# Reading a Binding Site Around One Aspartate: A Nanobody Against a MIP18 Family-Like Domain

One aspartate, on a strand of the target, draws the eye first. It carries a negative charge, yet it has greasy and neutral neighbours, so a binder must satisfy a charge and cover an oily surface in the same small area. What kind of side chain can do that?

The target is a MIP18 family-like domain-containing protein, and the binder is a nanobody. Every structure and every effect on binding described here is computed; none is measured.

Target sequence: MDQNEELKEKIIAELKKIFDPEIPINIYDLGFIYDIGIDNGKVHILMTLTVPGCPIHHILTRQIKEQLSRLDGIEEVDVELTFEPRWSVEKITEDGKARLRELGYNV

Starting nanobody sequence: QVQLVESGGGLVQAGGSLRLSCTASGRTFRIAMMAWFRQAPGKEREFLATVTWNLGYAYYMDSVKGRFTISRDKGKNTVYLQMDSLKPEDTAVYYCTARVFRSGGYDYWGQGTQVTVSS

Predicted structure:
Amino acid sequence: MDQNEELKEKIIAELKKIFDPEIPINIYDLGFIYDIGIDNGKVHILMTLTVPGCPIHHILTRQIKEQLSRLDGIEEVDVELTFEPRWSVEKITEDGKARLRELGYNV
Amino acid sequence: QVQLVESGGGLVQAGGSLRLSCTASGRTFRIAMMAWFRQAPGKEREFLATVTWNLGYAYYMDSVKGRFTISRDKGKNTVYLQMDSLKPEDTAVYYCTARVFRSGGYDYWGQGTQVTVSS
């Protein structure tokens, strides 16, 4: 496993500590993270939200930058929002679906 | 900065299968998503499927879900479109495209490969 793959796994672990303020599971398992790029200590997060215009993106962007900046080897974090493709419930991970079912959601 | 070359198109009978390949070169570390579009004569270009480059999640339009499969092999810098149960209406030029981080959209396109499905 190269250095970028090891860092990617650590990044995913940190993203799993960040929760949606309305839905009580982490943003990675919600399917909000479309991709993670690493370029010489610069990290690019391509993410989405359930709908365009949602005001929480600024809060999540700040939390993502704060959590990832704690990791060794990260010098800069860029967070990019996209709705192409649009988010849907099918993007929730199996762990996320299991957690939602425990909480009484029909997923 | 990213160059895309498609291959694997051709003539196939209805009910048959083809696998399209698209190899990326250049600054491939910037790629966030790879996608396939098609354009039939006289029609607008149609999005089919996309795969996230580093995480490997795939997304499909309903029109091809269950018949087409997108996948990628990062080691070969290649995205694939496996097309099964082909129909004459699948006849089109198929385009590979890439979205890089911070671009806001699909900025890099291949030249296209022709797929012709005969009845």
């Amino acid at each position: 496993m190269d250095q970028n793959e090891e860092l990617k796994e650590k990044i995913i672990a940190e993203l799993k500590k960040i929760f949606d303020p309305e839905i009580p599971i982490n943003i990675y398992d919600l399917g909000f993270i479309y991709d993670i790029g690493i370029d010489n200590g610069k990290v690019h997060i391509l993410m989405t939200l359930t709908v365009p215009g949602c005001p929480i993106h600024h809060i999540l962007t700040r939390q993502i930058k704060e959590q990832l900046s704690r990791l060794d080897g990260i010098e800069e974090v860029d967070v990019e929002l996209t709705f192409e493709p649009r988010w849907s419930v099918e993007k929730i991970t199996e762990d996320g679906k299991a957690r939602l079912r425990e909480l009484g959601y029909n997923v | 900065q990213v160059q895309l070359v498609e291959s694997g198109g051709g003539l196939v009978q209805a009910g048959g299968s083809l696998r399209l390949s698209c190899t990326a070169s250049g600054r491939t570390f910037r790629i966030a998503m790879m996608a396939w579009f098609r354009q039939a004569p006289g029609k607008e270009r149609e999005f089919l499927a996309t795969v996230t480059w580093n995480l490997g999640y795939a997304y499909y339009m309903d029109s091809v879900k269950g018949r087409f499969t997108i996948s990628r092999d990062k080691g070969k810098n290649t995205v694939y479109l496996q097309m099964d149960s082909l129909k004459p209406e699948d006849t089109a030029v198929y385009y590979c495209t890439a979205r890089v981080f911070r671009s806001g959209g699909y900025d890099y396109w291949g030249q296209g490969t022709q797929v012709t499905v005969s009845s």

Residues are numbered sequentially along each chain, not by an antibody scheme. The aspartate is the target's D35. In the starting model, the binder's T52, N54 and L55 (all CDR2) and F101 (CDR3) gather around it. F101 also covers the target's G37, H44 and L46. To one side, the binder's M33 and Y59 lie against the target's P85. Around the edge, charges pair up: binder K65 with target E90, R99 with E80, and R102 with D78.

Each candidate below is compared with the incumbent, the best design so far. Try to answer each question before reading on.

## N54→W, R99→N, F101→T

Q: This candidate changes one CDR2 residue and two CDR3 residues of the binder at once. How does it compare with the starting design?

A: It is predicted to be strongly damaging, so the starting design stays the incumbent. N54 had hydrogen bonds to D35, K8 and I36, R99 had a salt bridge to E80, and F101 had broad packing around H44. The model places none of the three new side chains reliably. The edits came together, so the blame cannot be divided among them.

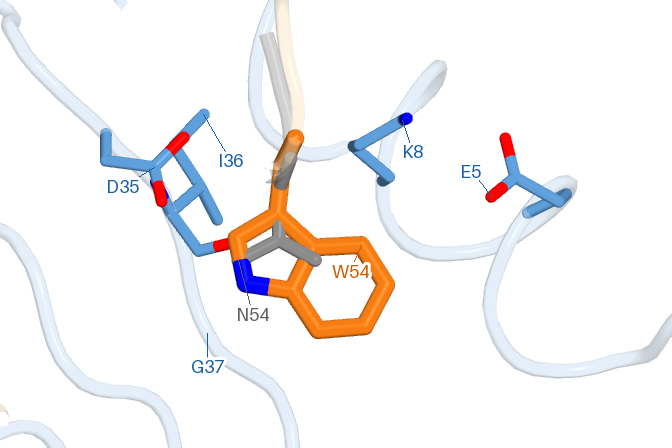
N54→W laid onto the earlier design's pose, with the old side chain in gray, the new one in orange and target residues E5, K8, D35, I36 and G37 in blue. Here and below, any dashes link polar atoms that lie close in one sampled model; the text follows the consensus of the predictions, so the two can differ.

## F101→L

Q: Now F101, in CDR3, changes alone, from an aromatic ring to a smaller, branched greasy chain. What follows?

A: The modelled interaction gets much weaker, and the edit is dropped. F101 packs on D35, G37, H44 and L46; L101 keeps only H44. Binder N54 also loses its hydrogen bonds to K8 and to the backbone of I36, while R102 trades packing on D78 for contacts with V79 and E80. A likely reason is that leucine is too small to cover the surface the ring covered.

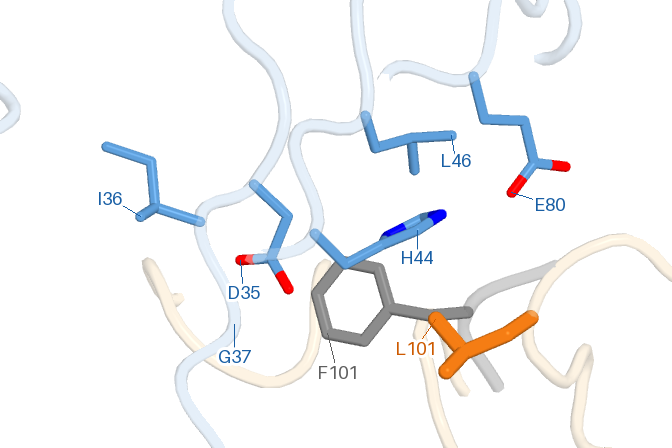
F101→L, with target residues D35, I36, G37, H44, L46 and E80.

## T52→Y

Q: T52 is a small, polar CDR2 residue of the binder. What does a large aromatic do in its place?

A: This is a far poorer predicted binder, and the incumbent stands. T52's side chain hydrogen-bonds to the backbone of Y34 and packs on Y34 and D35. Y52 still packs on Y34, but the hydrogen bond and the D35 contact are gone. Tyrosine's bulk probably does not fit where threonine sat.

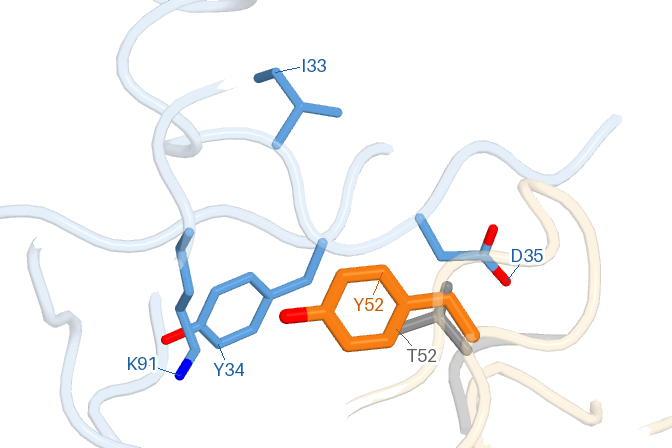
T52→Y, with target residues I33, Y34, D35 and K91.

## M33→H

Q: M33, in CDR1, is long, flexible and greasy. What if it becomes histidine, which is polar?

A: The modelled interface deteriorates badly, and methionine is kept. M33 packs on the target's L46 and P85, both nonpolar. The model gives H33 no dependable position, so its contacts cannot be read. The result fits the idea that a polar ring is poorly suited to a greasy spot.

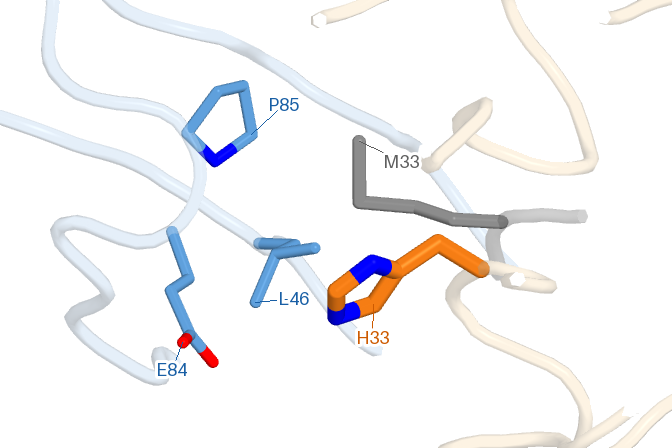
M33→H, with target residues L46, E84 and P85.

## N54→R

Q: N54 sits in CDR2, close to the aspartate. Arginine would bring a positive charge to a negative one. Does the edit pay?

A: No: it is predicted to bind far worse, and it is not carried forward. N54 forms hydrogen bonds through both its backbone and its side chain, reaching K8, D35 and I36. R54 has no trustworthy placement. Opposite charge alone is evidently not enough here; arginine is much larger than asparagine, and K8, also positive, is close by.

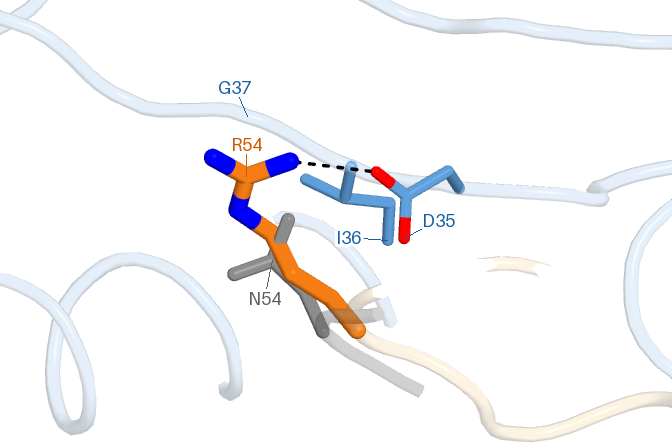
N54→R, with target residues D35, I36 and G37.

## L55→Y

Q: Next door, L55 is a medium-sized greasy residue in CDR2. How does a tyrosine fare there?

A: It is predicted to be severely damaging, and leucine stays. L55 packs on D35 and I36 while its backbone hydrogen-bonds to D35. The model is unsure where Y55 goes, so what replaces those contacts is unknown. Excess size is a plausible cause.

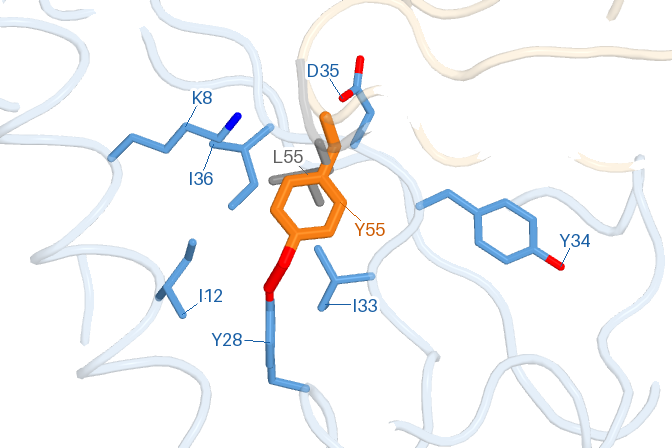
L55→Y, with target residues K8, I12, Y28, I33, Y34, D35 and I36.

## Y59→F

Q: Y59 lies at the end of CDR2. This edit removes its hydroxyl and leaves the ring. Does that matter?

A: The candidate is predicted to bind better, and it becomes the new incumbent. The ring packs on Y34, P85 and K91 before and after. Y59's hydroxyl had no hydrogen bond to the target, so losing it probably costs nothing and suits a greasy contact. Nearby, binder Y57 now packs on Y34, the backbone of A58 hydrogen-bonds to K91, and R99 reaches the backbone of E84.

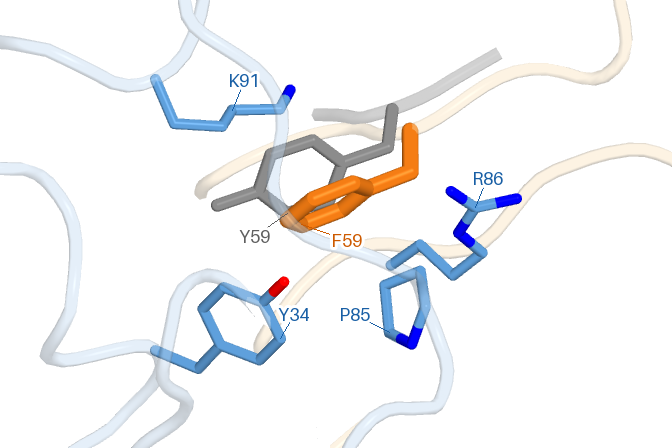
Y59→F, with target residues Y34, P85, R86 and K91.

## N54→S

Q: Serine is smaller than asparagine but can still hydrogen-bond. Can it stand in at position 54, now beside F59?

A: It is a poorer predicted binder, though not as drastically as the arginine version, and the incumbent holds. S54 keeps its backbone bond to D35 and its side-chain bond to the backbone of I36, and adds bonds to K8. It gives up the side-chain bond to D35 and the packing on D35 and I36. Serine is probably too short to do all that asparagine does.

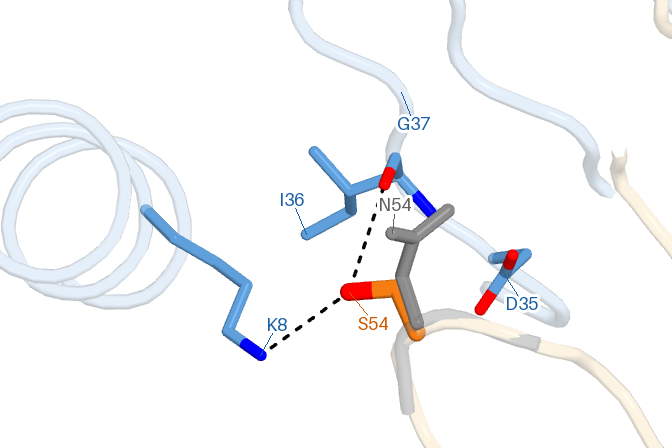
N54→S, with target residues K8, D35, I36 and G37.

## F101→V

Q: Back to F101 in CDR3, this time with valine, which is smaller still than leucine. What changes?

A: Almost nothing in the ranking: the edit is predicted to be tolerated, about level with the incumbent, and is not adopted. Yet V101 packs only on H44, having lost D35, G37 and L46, and N54's side chain lets go of the I36 backbone. L101 likewise kept only H44 and ranked far lower, so the contacts do not explain why valine is spared.

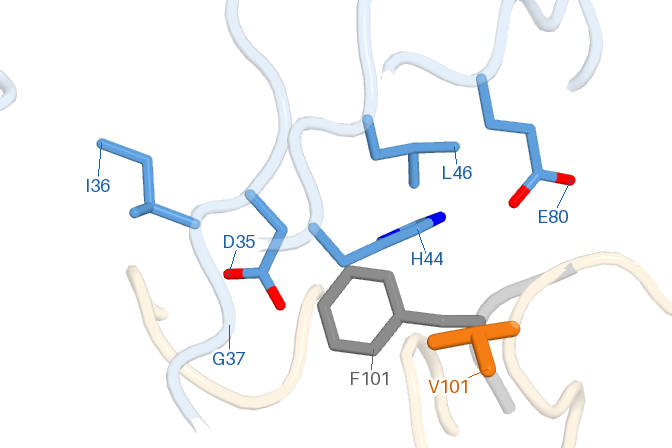
F101→V, with target residues D35, I36, G37, H44, L46 and E80.

## F101→Y

Q: What if F101 keeps its ring and gains a hydroxyl?

A: The modelled interaction gets stronger, and Y101 joins the incumbent. Its side chain now hydrogen-bonds to D35 and to the backbone of G37, while the ring still packs on D35, G37 and H44. Contact with L46 goes, as does R102's packing on D78. The likely gain is polarity: a hydroxyl can satisfy a charged neighbour that a plain ring cannot.

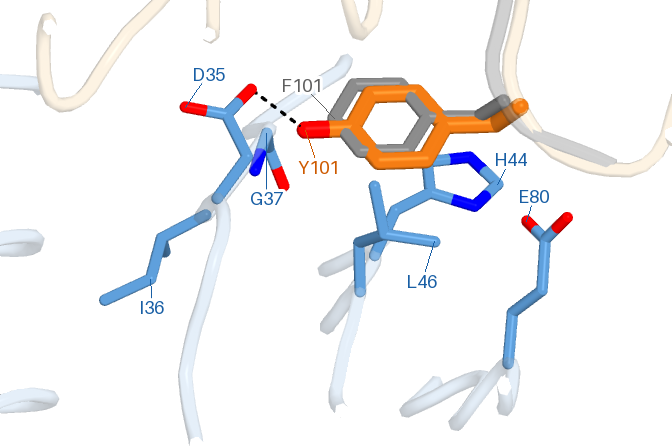
F101→Y, with target residues D35, I36, G37, H44, L46 and E80.

## M33→L, F59→Y, Y101→F

Q: This candidate restores the starting residues at 59 and 101 and, in CDR1, swaps M33 for leucine. Where does it land?

A: Far below the incumbent, which is kept. L33 packs on L46 but no longer on P85. Y59 keeps K91 and loses Y34 and P85. F101 regains L46 but gives up the hydrogen bonds to D35 and G37. The two reversals agree with the earlier results at those positions, but the share owed to M33→L cannot be isolated.

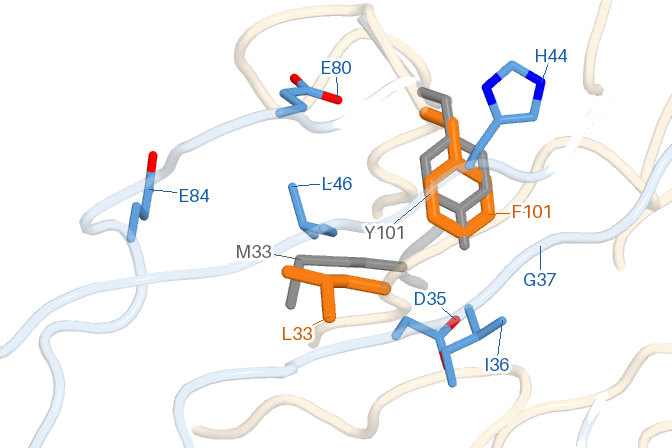
Y101→F and M33→L, with target residues D35, I36, G37, H44, L46, E80 and E84.

## L55→V

Q: Tyrosine has been tried at L55. What about going slightly smaller, to valine?

A: The modelled interface is worse, though by less than with tyrosine, and leucine remains. V55 keeps its backbone bond to D35 and its packing on D35 and I36, but exchanges I33 for Y34. Elsewhere, T50 loses P85 and Y57 loses its hydrogen bond to Y28, while binder K74 gains a salt bridge with E5 and comes close to the like-charged K8. Valine is perhaps a little too short.

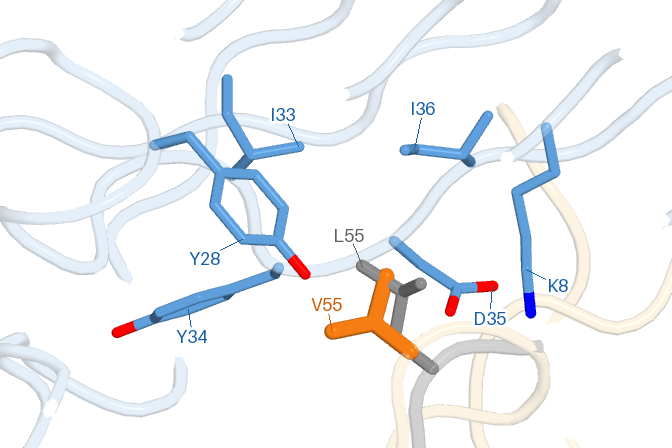
L55→V, with target residues K8, Y28, I33, Y34, D35 and I36.

## A58→D

Q: A58, in CDR2, is small and neutral. Aspartate would set a negative charge near the target's K91. Is that useful?

A: It makes no clear difference; the edit is predicted to be neutral, and the incumbent is unchanged. The contact at 58 is a backbone hydrogen bond to K91, and it is there with either residue. The new charge forms no salt bridge in the model, which may be why nothing is gained.

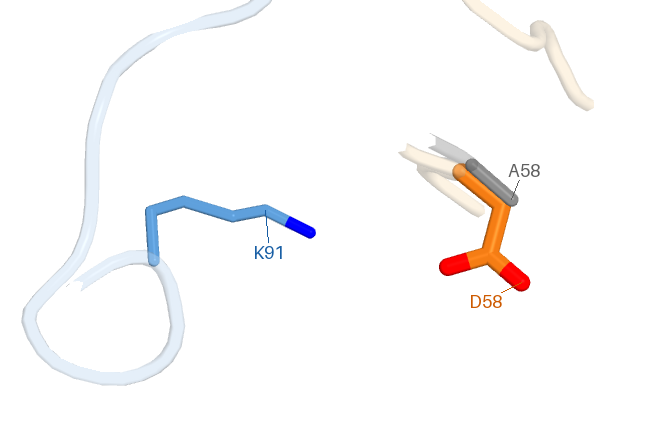
A58→D, with target residue K91.

## L55→W

Q: Tryptophan is the largest side chain available for L55. Does more surface help?

A: It is predicted to bind far worse, and it is set aside. W55 actually touches more of the target, adding K8, I12 and Y28 to D35 and I36, though it loses I33. Meanwhile N54's side chain loses the backbone of I36, and Y57 loses Y28. Tryptophan's bulk probably disturbs its neighbours more than its own contacts repay.

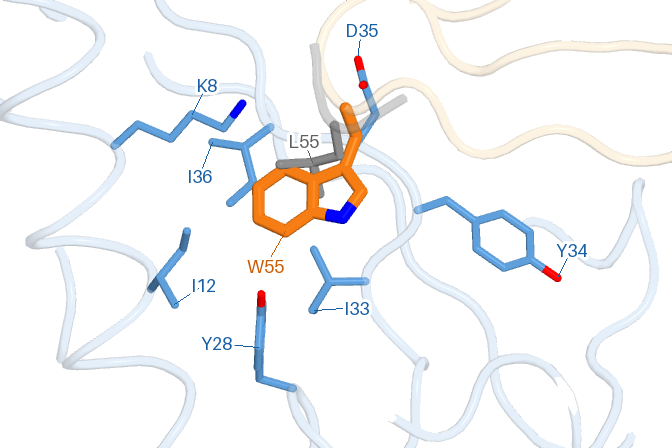
L55→W, with target residues K8, I12, Y28, I33, Y34, D35 and I36.

## Y101→D

Q: Y101 now holds the centre of CDR3. What does a short, negatively charged side chain do there?

A: The effect is predicted to be heavily damaging, and tyrosine stays. Y101 hydrogen-bonds to D35 and the backbone of G37 and packs on D35, G37 and H44. D101 cannot be placed with confidence. Putting a negative charge near the target's own D35 is a likely source of repulsion.

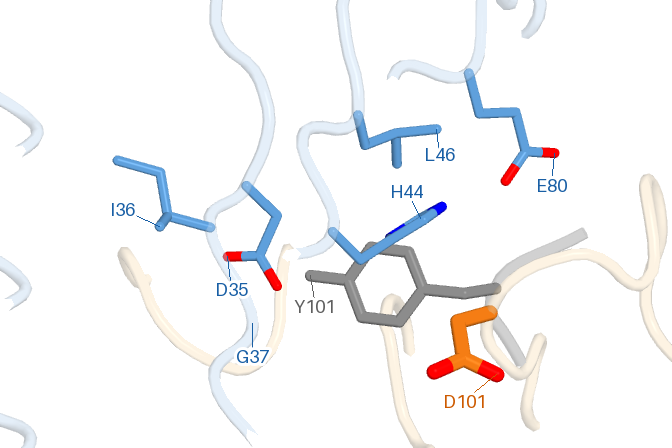
Y101→D, with target residues D35, I36, G37, H44, L46 and E80.

## T50→F

Q: T50, at the start of CDR2, is small. Could a large aromatic ring serve better?

A: The candidate is a much poorer predicted binder, and the edit is rejected. F50 packs on P85, just as T50 did. The losses are next door: Y57 and F59 both leave Y34, and A58's backbone bond to K91 disappears, while Y101 gains L46. The larger ring probably crowds the rest of CDR2.

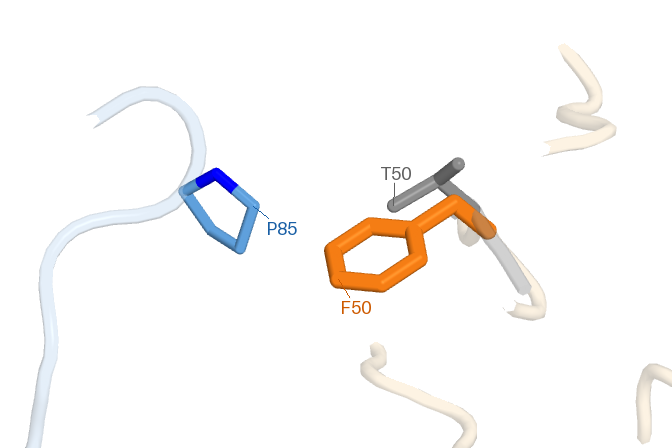
T50→F, with target residue P85.

## R30→S, I31→V, Y57→I

Q: Two CDR1 edits come with one in CDR2, where an aromatic residue gives way to a branched greasy one. What is the verdict?

A: The trio is predicted to be advantageous and becomes the incumbent. Position 30 has no lasting contact with the target, and 31 makes only a marginal one with D35, before and after. I57 gives up the hydrogen bond to Y28, keeps Y34 and adds K91. Other contacts vanish: T50 with P85, R99's salt bridge with E80, and Y101's packing on D35. The contacts do not account for the gain, nor show which edit earns it.

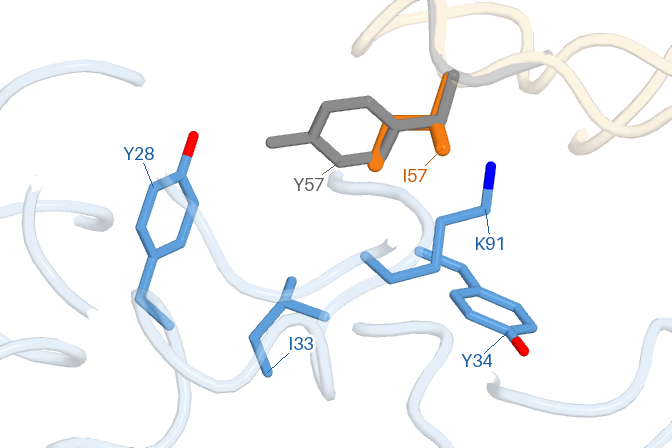
Y57→I, with target residues Y28, I33, Y34 and K91.

## The best design

The last incumbent is the best design overall. It carries R30→S, I31→V, Y57→I, Y59→F and F101→Y, and is predicted to bind far better than the starting nanobody.

Final nanobody sequence: QVQLVESGGGLVQAGGSLRLSCTASGRTFSVAMMAWFRQAPGKEREFLATVTWNLGIAFYMDSVKGRFTISRDKGKNTVYLQMDSLKPEDTAVYYCTARVYRSGGYDYWGQGTQVTVSS

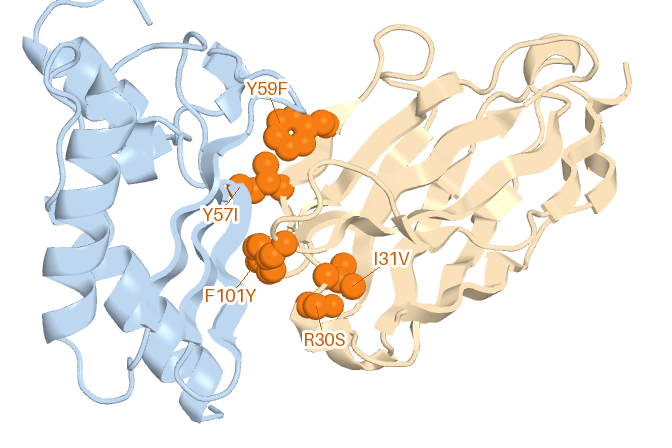
The whole final complex, with the target in pale blue, the binder in pale orange and the side chains that differ from the start as orange spheres.

## What this target wants from a binder

Around D35, the predictions favor compact, neutral polar groups. At position 54, asparagine does best: serine is worse, arginine far worse, and tryptophan failed only in a group. At 52, threonine is favored over tyrosine.

At 101, tyrosine is the best choice tried, with a ring for H44 and a hydroxyl for D35 and the backbone of G37. Avoid a negative charge there. Smaller greasy residues are unpredictable: valine matches phenylalanine, and leucine falls far behind.

Position 55 wants a greasy side chain of leucine's size. Valine is worse, and tyrosine and tryptophan are far worse.

Near P85, the predictions favor methionine at 33 over histidine, with leucine unresolved because it was tested only in a group. They favor phenylalanine over tyrosine at 59, and a small residue at 50, where a ring is costly. Isoleucine at 57 looks promising, but its share of the last gain is unproven. Position 58 accepts alanine or aspartate equally.

At the edge, K65 with E90 and R102 with D78 remain paired in the final model. Neither was tested alone, so keeping them is a cautious choice, not a demonstrated need.

The broader lesson is that more contact is not always better. L55→W touches more of the target and ranks far lower, so fit with the neighbouring residues deserves as much attention as reach.